# Tuning a nanobody against a LysM domain-containing protein

An arginine on an exposed strand is the landmark of this site, and the starting nanobody surrounds it with aromatic side chains. The target is a LysM peptidoglycan-binding domain-containing protein from Bacillota.

Target sequence: MEYLIYRVRKGENAEDVARKTGVAARRICALNNCREEQIEEGVRLLIAQAEGREYVVRPFDSLSSVARRFNVSEKHILENNALTSPTLFIGQKLYV

Starting nanobody: QVQLVESGGGLVQAGGSLRLSCAASGFTFSSYNMYWYRQAPGKEREWVAAIIVAINSAEYADSVKGRFTISRDNAKNTVYLQMNSLKPEDTAVYYCYVFNGNQYWGQGTQVTVSA

This is the structural model for those sequences.
Amino acid sequence: MEYLIYRVRKGENAEDVARKTGVAARRICALNNCREEQIEEGVRLLIAQAEGREYVVRPFDSLSSVARRFNVSEKHILENNALTSPTLFIGQKLYV
Amino acid sequence: QVQLVESGGGLVQAGGSLRLSCAASGFTFSSYNMYWYRQAPGKEREWVAAIIVAINSAEYADSVKGRFTISRDNAKNTVYLQMNSLKPEDTAVYYCYVFNGNQYWGQGTQVTVSA
């Protein structure tokens, strides 16, 4: 795990922080022992980024195609990135 | 009422050591990550170290790795920062921080490292 400190900026909510750091909001909240609504401007959050190679989802990627490309299981990608759905979005950051 | 009270700061020569303490009260101390930050004159407050409850481990800013050690004593509700091999650039006010649903800062303790 790679750790960083994220300072919540004006107008950001938990989803904004999750998008910018590549870590699901509920994992951020679990690590900081807080609820999503408590994430407000100025709060310093500990963020645990998954180990591994950074990969940005490209057009036509699927969970299975990315798993095959990096020789890992789909379960590994889901767990390593705290994903609850196999749906990937173009531009989404994954740690594989 | 949450309180964080830092102590142990002082004047020390380069290469020396200091141990800071942060006495915490008013919350379930063992349930939350604890952090050290520092702020030099004219600079933004910067993170120094964190103790992470979920994995019972510590993380450090690159500038202090190998020189500083964070630890906690849950029986005393106290977090420590052992600072070794101190450099003039470590000169700052050191702050204890917790986010337990709300943010809390201590009042800080001055550390001055002379050449």
């Amino acid at each position: 795990m790679e750790y960083l400190i994220y300072r919540v900026r004006k107008g950001e909510n938990a989803e904004d922080v999750a998008r910018k750091t590549g870590v699901a909001a509920r994992r951020i909240c679990a690590l900081n022992n807080c609820r999503e609504e408590q994430i407000e401007e100025g709060v310093r959050l500990l963020i645990a980024q998954a180990e591994g190679r950074e990969y940005v989802v490209r057009p036509f990627d699927s969970l299975s195609s990315v798993a095959r490309r990096f020789n890992v299981s789909e379960k590994h990608i889901l767990e390593n990135n705290a994903l609850t759905s196999p749906t990937l979005f173009i531009g989404q950051k994954l740690y594989v | 009422q949450v309180q964080l009270v830092e102590s142990g700061g002082g004047l020390v020569q380069a290469g020396g050591s200091l141990r800071l303490s942060c006495a915490a009260s008013g919350f379930t101390f063992s349930s939350y990550n604890m952090y050290w930050y520092r702020q030099a004159p004219g600079k933004e407050r910067e993170w120094v170290a964190a103790i992470i409850v979920a994995i019972n481990s510590a993380e450090y800013a690159d500038s202090v790795k190998g020189r500083f050690t964070i630890s906690r004593d849950n029986a005393k509700n106290t977090v420590y920062l052992q600072m070794n091999s101190l450099k003039p650039e470590d000169t700052a006010v050191y702050y204890c921080y917790v986010f337990n649903g709300n943010q809390y800062w201590g009042q800080g303790t001055q550390v001055t490292v002379s050449a």

Numbering is sequential along each chain, with no antibody scheme. The arginine is target Arg44, held by binder Tyr37, Tyr97 and Trp105. Nearby, binder Phe99 rests against target Cys34, Gln38, Val43 and Leu45, while CDR2 covers target Tyr3 and Leu46.

All structures and outcomes here are model predictions, and none has been checked in the lab. Each round makes swaps in the binder and is compared with the reference, the best design so far.

## Round 1: I55V, F99R

Our model suggests that I55V with F99R greatly hinders recognition of the target. No reliable pose emerges. In the reference, binder Ile55 touches target Tyr3 and Phe99 occupies a mostly nonpolar patch. Putting a charge on that patch is the likelier problem, though the swaps are not separated.

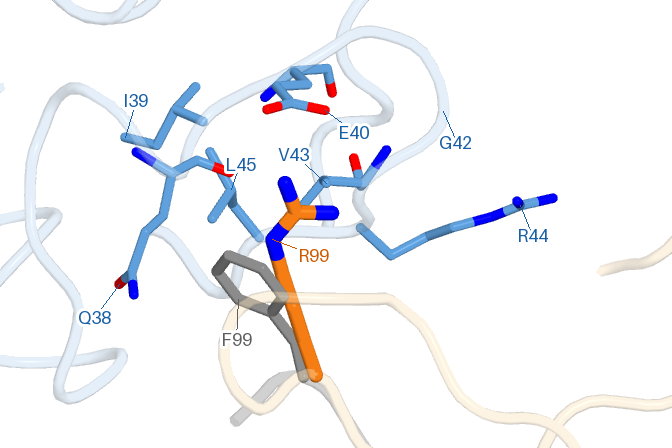
F99R overlaid on the reference pose near target Gln38, Val43 and Leu45, with the old side chain gray, the new one orange and target residues blue. Dashes in these pictures mark polar contacts in a single prediction; the discussion ignores those that don't recur across predictions.

## Round 2: I52L, F99W, Q103T

In the I52L, F99W, Q103T variant, the binder's predicted hold is much weaker. The model cannot place it confidently. Binder Ile52 normally meets target Tyr3 and Leu46, and Gln103 meets Gly42 and Val43. Tryptophan may be too bulky for the Phe99 patch, but that is a guess.

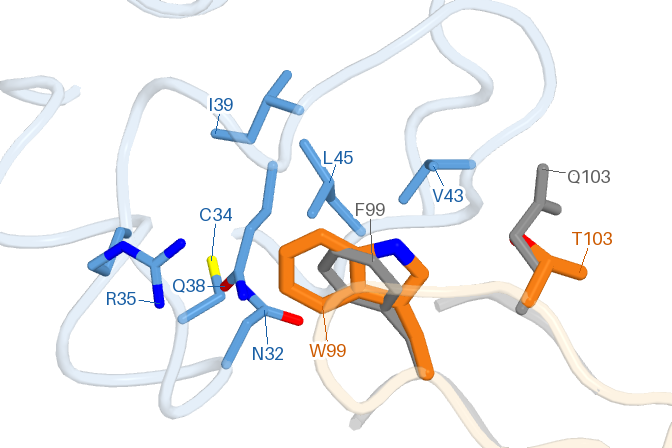
F99W and Q103T overlaid on the reference pose near target Cys34, Gln38 and Val43.

## Round 3: N33K, Y97L

Probably, N33K with Y97L leaves the binder gripping far less tightly, with no convincing pose. In the reference, binder Asn33 hydrogen bonds to the backbone of target Leu31, and Tyr97 to that of Arg44. Leucine has no hydroxyl and lysine has a different reach, so both anchors may be gone.

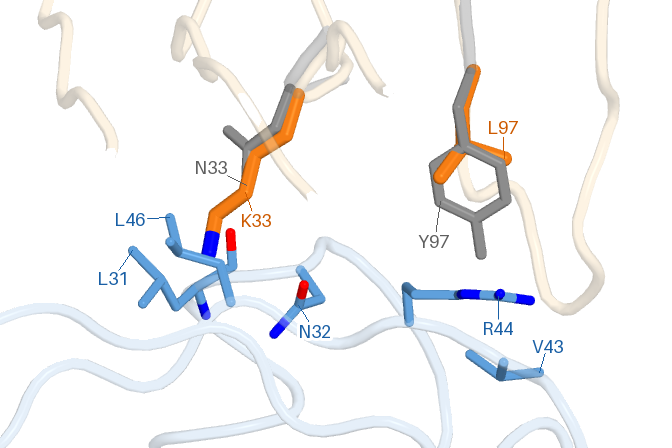
N33K and Y97L overlaid on the reference pose near target Leu31 and Arg44.

## Round 4: A54L, F99R, Q103P

Next come A54L, F99R and Q103P, and predicted affinity worsens sharply. Again the pose is uncertain. Binder Ala54 only grazes target Leu31, so there is little contact to lose there. Arginine at 99 remains a suspect, and proline could distort CDR3 beside target Gly42 and Val43.

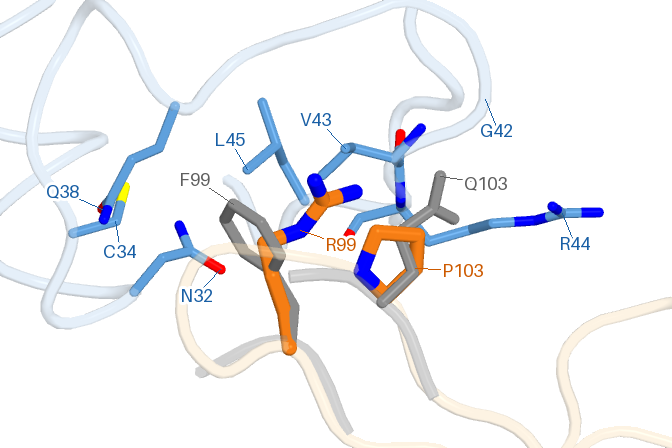
F99R and Q103P overlaid on the reference pose near target Gln38, Gly42 and Val43.

## Round 5: Q103T

For the Q103T variant, computed affinity relative to the reference rises. Glutamine lies against target Gly42 and Val43, whereas threonine just brushes Val43. Binder Tyr35 also loses its hydrogen bond to target Asn32, so the contacts don't explain the gain. Q103T joins the reference, and seems unlikely to have caused round 2's loss alone.

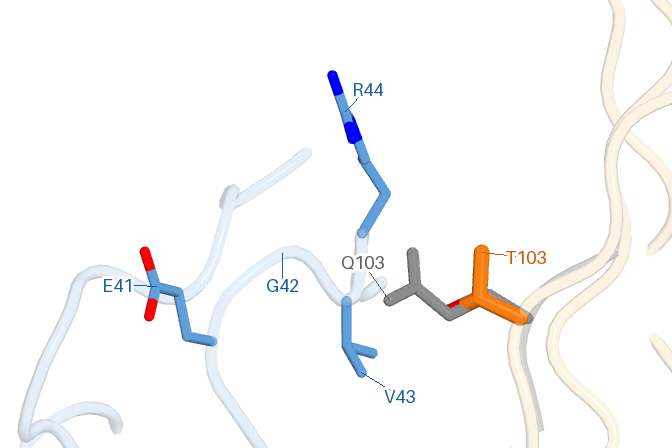
Q103T beside target Gly42 and Val43.

## Round 6: Y35M, E59L

Our model suggests that Y35M with E59L greatly enhances recognition. Binder Tyr35 touches target Ile5 and Leu46, while the flexible methionine touches Ile5 and Arg44. Leu59 keeps the glutamate's contact with target Tyr3, and a hydrocarbon plausibly suits that ring better than a carboxylate. Neither swap can take sole credit, and both are carried forward.

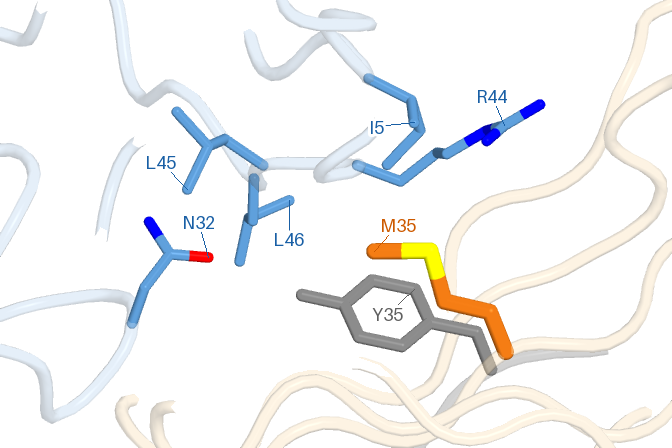
Y35M among target Ile5, Arg44 and Leu46.

## Round 7: M35Y, A54I

In the M35Y, A54I variant, the modelled hold is much weaker. The restored tyrosine keeps target Ile5 but misses Arg44. Binder Ile54 reaches target Thr84, where alanine skimmed Leu31, and binder Ile52 slips off Tyr3. This fits a preference for methionine at 35, although the added bulk at 54 could also be responsible.

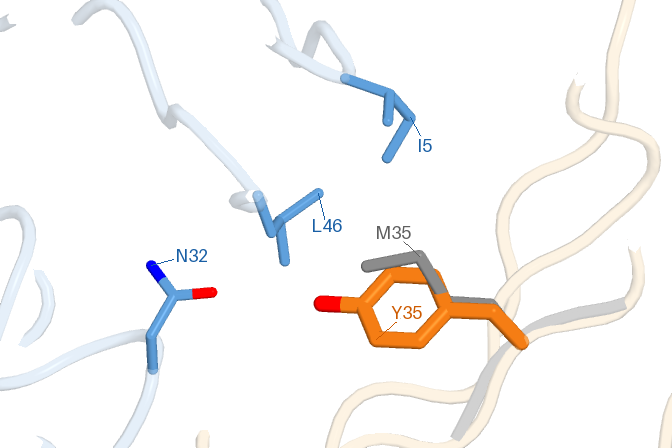
M35Y near target Ile5 and Leu46, with the old binder overlaid on the new pose.

## Round 8: Y32F, I55V, F99Y

Y32F, I55V and F99Y together are expected to leave the binder holding far less tightly. Binder Phe32 still sits on target Asn33, but the shorter Val55 hardly reaches Tyr3. Binder Tyr99 keeps target Cys34, Val43 and Leu45, adds Asn32 and hydrogen bonds to the Gln38 backbone. These contacts look respectable and don't account for such a large loss.

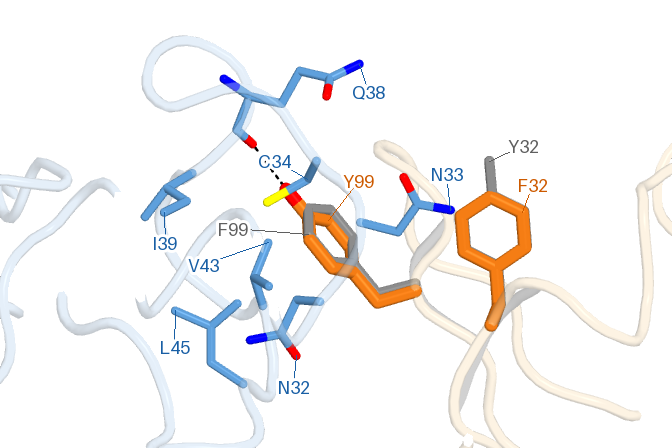
F99Y and Y32F near target Asn33, Cys34, Gln38 and Val43.

## Round 9: N33L

The swap is N33L, and predicted affinity worsens greatly. Binder Asn33 gives up its hydrogen bond to the target Leu31 backbone, and the new leucine leans on Leu46. Binder Leu59 also gains Leu46, while Ile55 loses Tyr3. Since this is a lone swap, the position clearly matters to the model. Nonpolar contact apparently cannot replace the asparagine's well-placed amide.

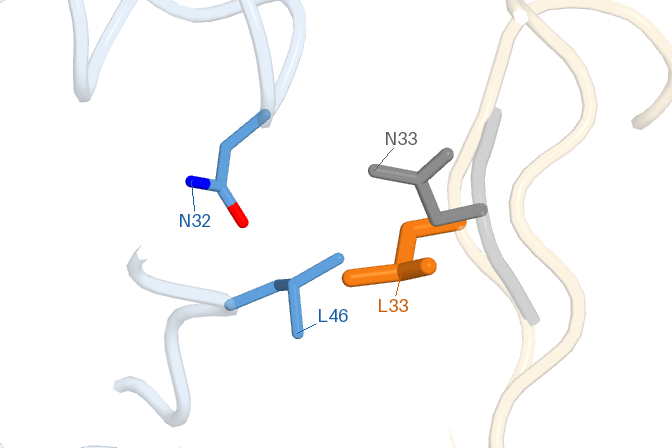
N33L near target Asn32 and Leu46, with the old binder overlaid on the new pose.

## Round 10: Y32W, F99L, G101E

For the Y32W, F99L, G101E variant, computed affinity falls steeply. Binder Trp32 stays on target Asn33, but Leu99 retains only Cys34 and Val43, and Ile52 loses Tyr3. Where glycine grazed target Gln38, Glu101 forms a backbone hydrogen bond to it and a salt bridge with Arg35. Binder Asn100 gains a backbone bond to Gln38 too. These polar additions may not repay the lost packing.

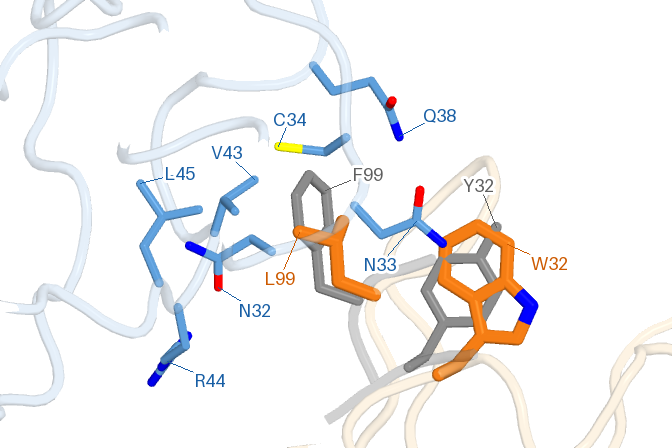
F99L and Y32W near target Asn33, Cys34 and Val43.

## Round 11: S31T, Y32L, A54L

Our model suggests that S31T, Y32L and A54L together hinder recognition. Binder positions 31 and 32 now scarcely reach target Asn33, losing a backbone hydrogen bond and the ring's packing. Binder Leu54 settles against target Leu31 and Ala82, while Met35 gains Leu46, Ile55 gains Glu79 and Phe99 gains Asn32. The loosened CDR1 seems to outweigh those additions.

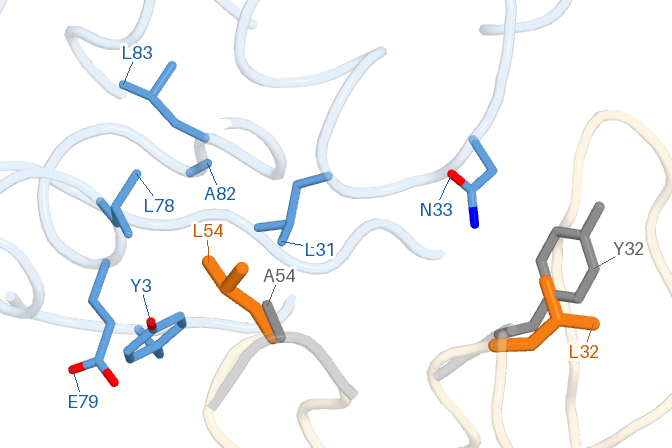
A54L and Y32L near target Leu31, Asn33 and Ala82, with the old binder overlaid on the new pose.

## Round 12: N33T, A50V, Y97A

In the N33T, A50V, Y97A variant, the predicted hold is far weaker, and no dependable pose appears. As in round 3, the side chains bonding to the backbone of target Leu31 and Arg44 are both replaced, this time with smaller ones. Valine at 50 might also crowd target Ile5, which alanine lightly touches.

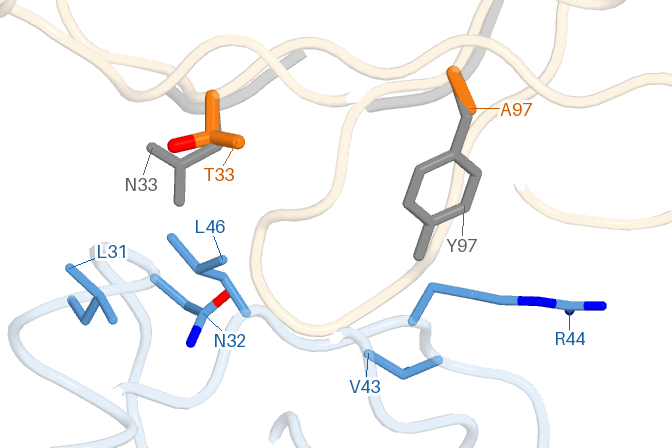
N33T and Y97A overlaid on the reference pose near target Leu31 and Arg44.

## Round 13: S31R, Y32K, L59F

S31R, Y32K and L59F probably leave the binder attached much less tightly. The model finds no clear placement. Long, positively charged side chains replace the serine and tyrosine that meet target Asn33, and a rigid ring replaces the leucine on target Tyr3. Either region could be responsible.

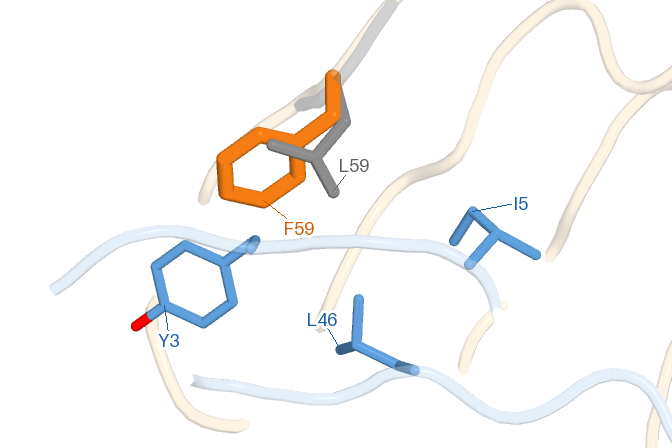
L59F overlaid on the reference pose near target Tyr3, Ile5 and Leu46.

## Round 14: S31T, I52V

With S31T and I52V, predicted affinity is roughly maintained, and the reference stays. Binder Thr31 keeps the backbone hydrogen bond to target Asn33, so S31T alone is unlikely to explain round 11. Val52 keeps target Leu46 and lets go of Tyr3. That contact appears dispensable, which cautions against blaming its loss in rounds 7 and 10.

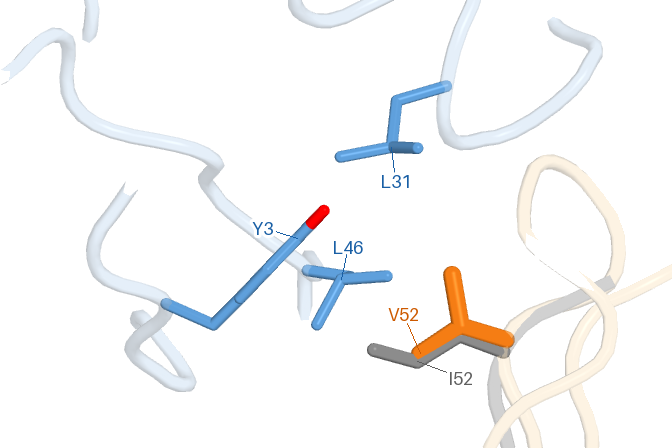
I52V near target Tyr3 and Leu46.

## Round 15: L59F, Y97H, F99Y

For the L59F, Y97H, F99Y variant, modelled affinity falls a long way, with no trustworthy pose. Histidine is shorter than tyrosine and may not reach the target Arg44 backbone. The other swaps alter the contacts with target Tyr3 and the Val43 patch, and each has appeared in a losing combination before.

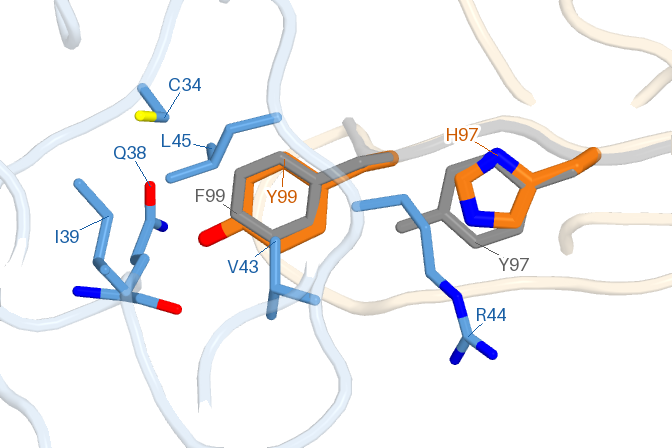
F99Y and Y97H overlaid on the reference pose near target Gln38, Val43 and Arg44.

## Round 16: I52T, A54S, S57T

Our model suggests that I52T, A54S and S57T together enhance recognition. Binder Thr52 keeps target Leu46, and Ser54 drops alanine's faint contact with Leu31. Thr57 packs against target Tyr3, which serine did not steadily reach, while positions 52 and 55 release it. Binder Asn33 and Met35 both gain Leu46. A snugger fit around Leu46 may explain the gain, but no swap is isolated. All three are kept.

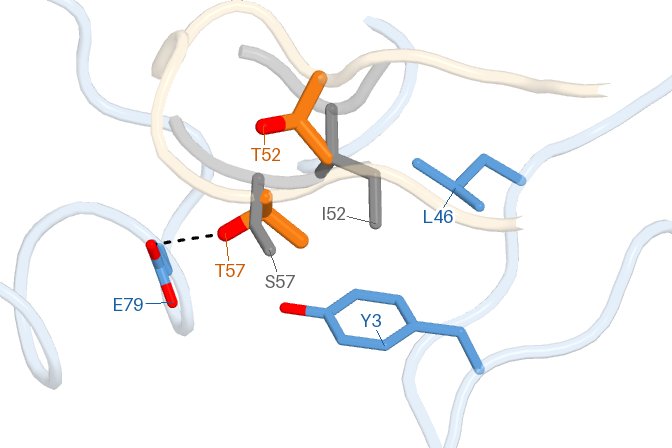
I52T and S57T near target Tyr3 and Leu46, with the old binder overlaid on the new pose.

## What this target wants

The best design is the round 16 variant, carrying Y35M, I52T, A54S, S57T, E59L and Q103T. It is predicted to bind far better than the start, with a confidently modelled interface.

Final nanobody: QVQLVESGGGLVQAGGSLRLSCAASGFTFSSYNMMWYRQAPGKEREWVAAITVSINTALYADSVKGRFTISRDNAKNTVYLQMNSLKPEDTAVYYCYVFNGNTYWGQGTQVTVSA

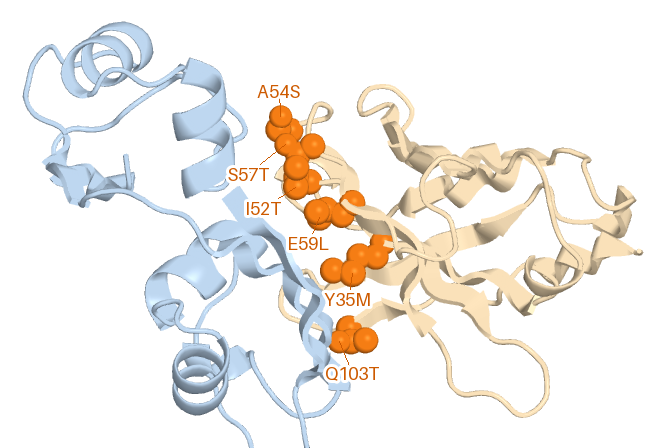
The final complex, with the target pale blue, the binder pale orange and side chains that differ from the start as orange spheres.

The predictions favor modestly sized side chains over the target's Tyr3, Ile5 and Leu46: binder Met35, Thr52, Thr57 and Leu59. Threonine is also preferred to glutamine at binder 103. Framework Tyr37 and Trp105 on target Arg44, and Trp47 on Ile5, contribute contacts but are never varied.

They also favor keeping binder Asn33 and Tyr97 for their hydrogen bonds to the target backbone, Tyr32 against target Asn33, and Phe99 on the patch around Val43 and Leu45. Every variant that replaces one of these fares worse, though only Asn33 is tested alone.

The changes to avoid, on this evidence, are trading those hydrogen bonds for nonpolar contact, putting charge at binder 99, and adding bulk at 54 or 59, with the caveat that the last two come only from combined swaps.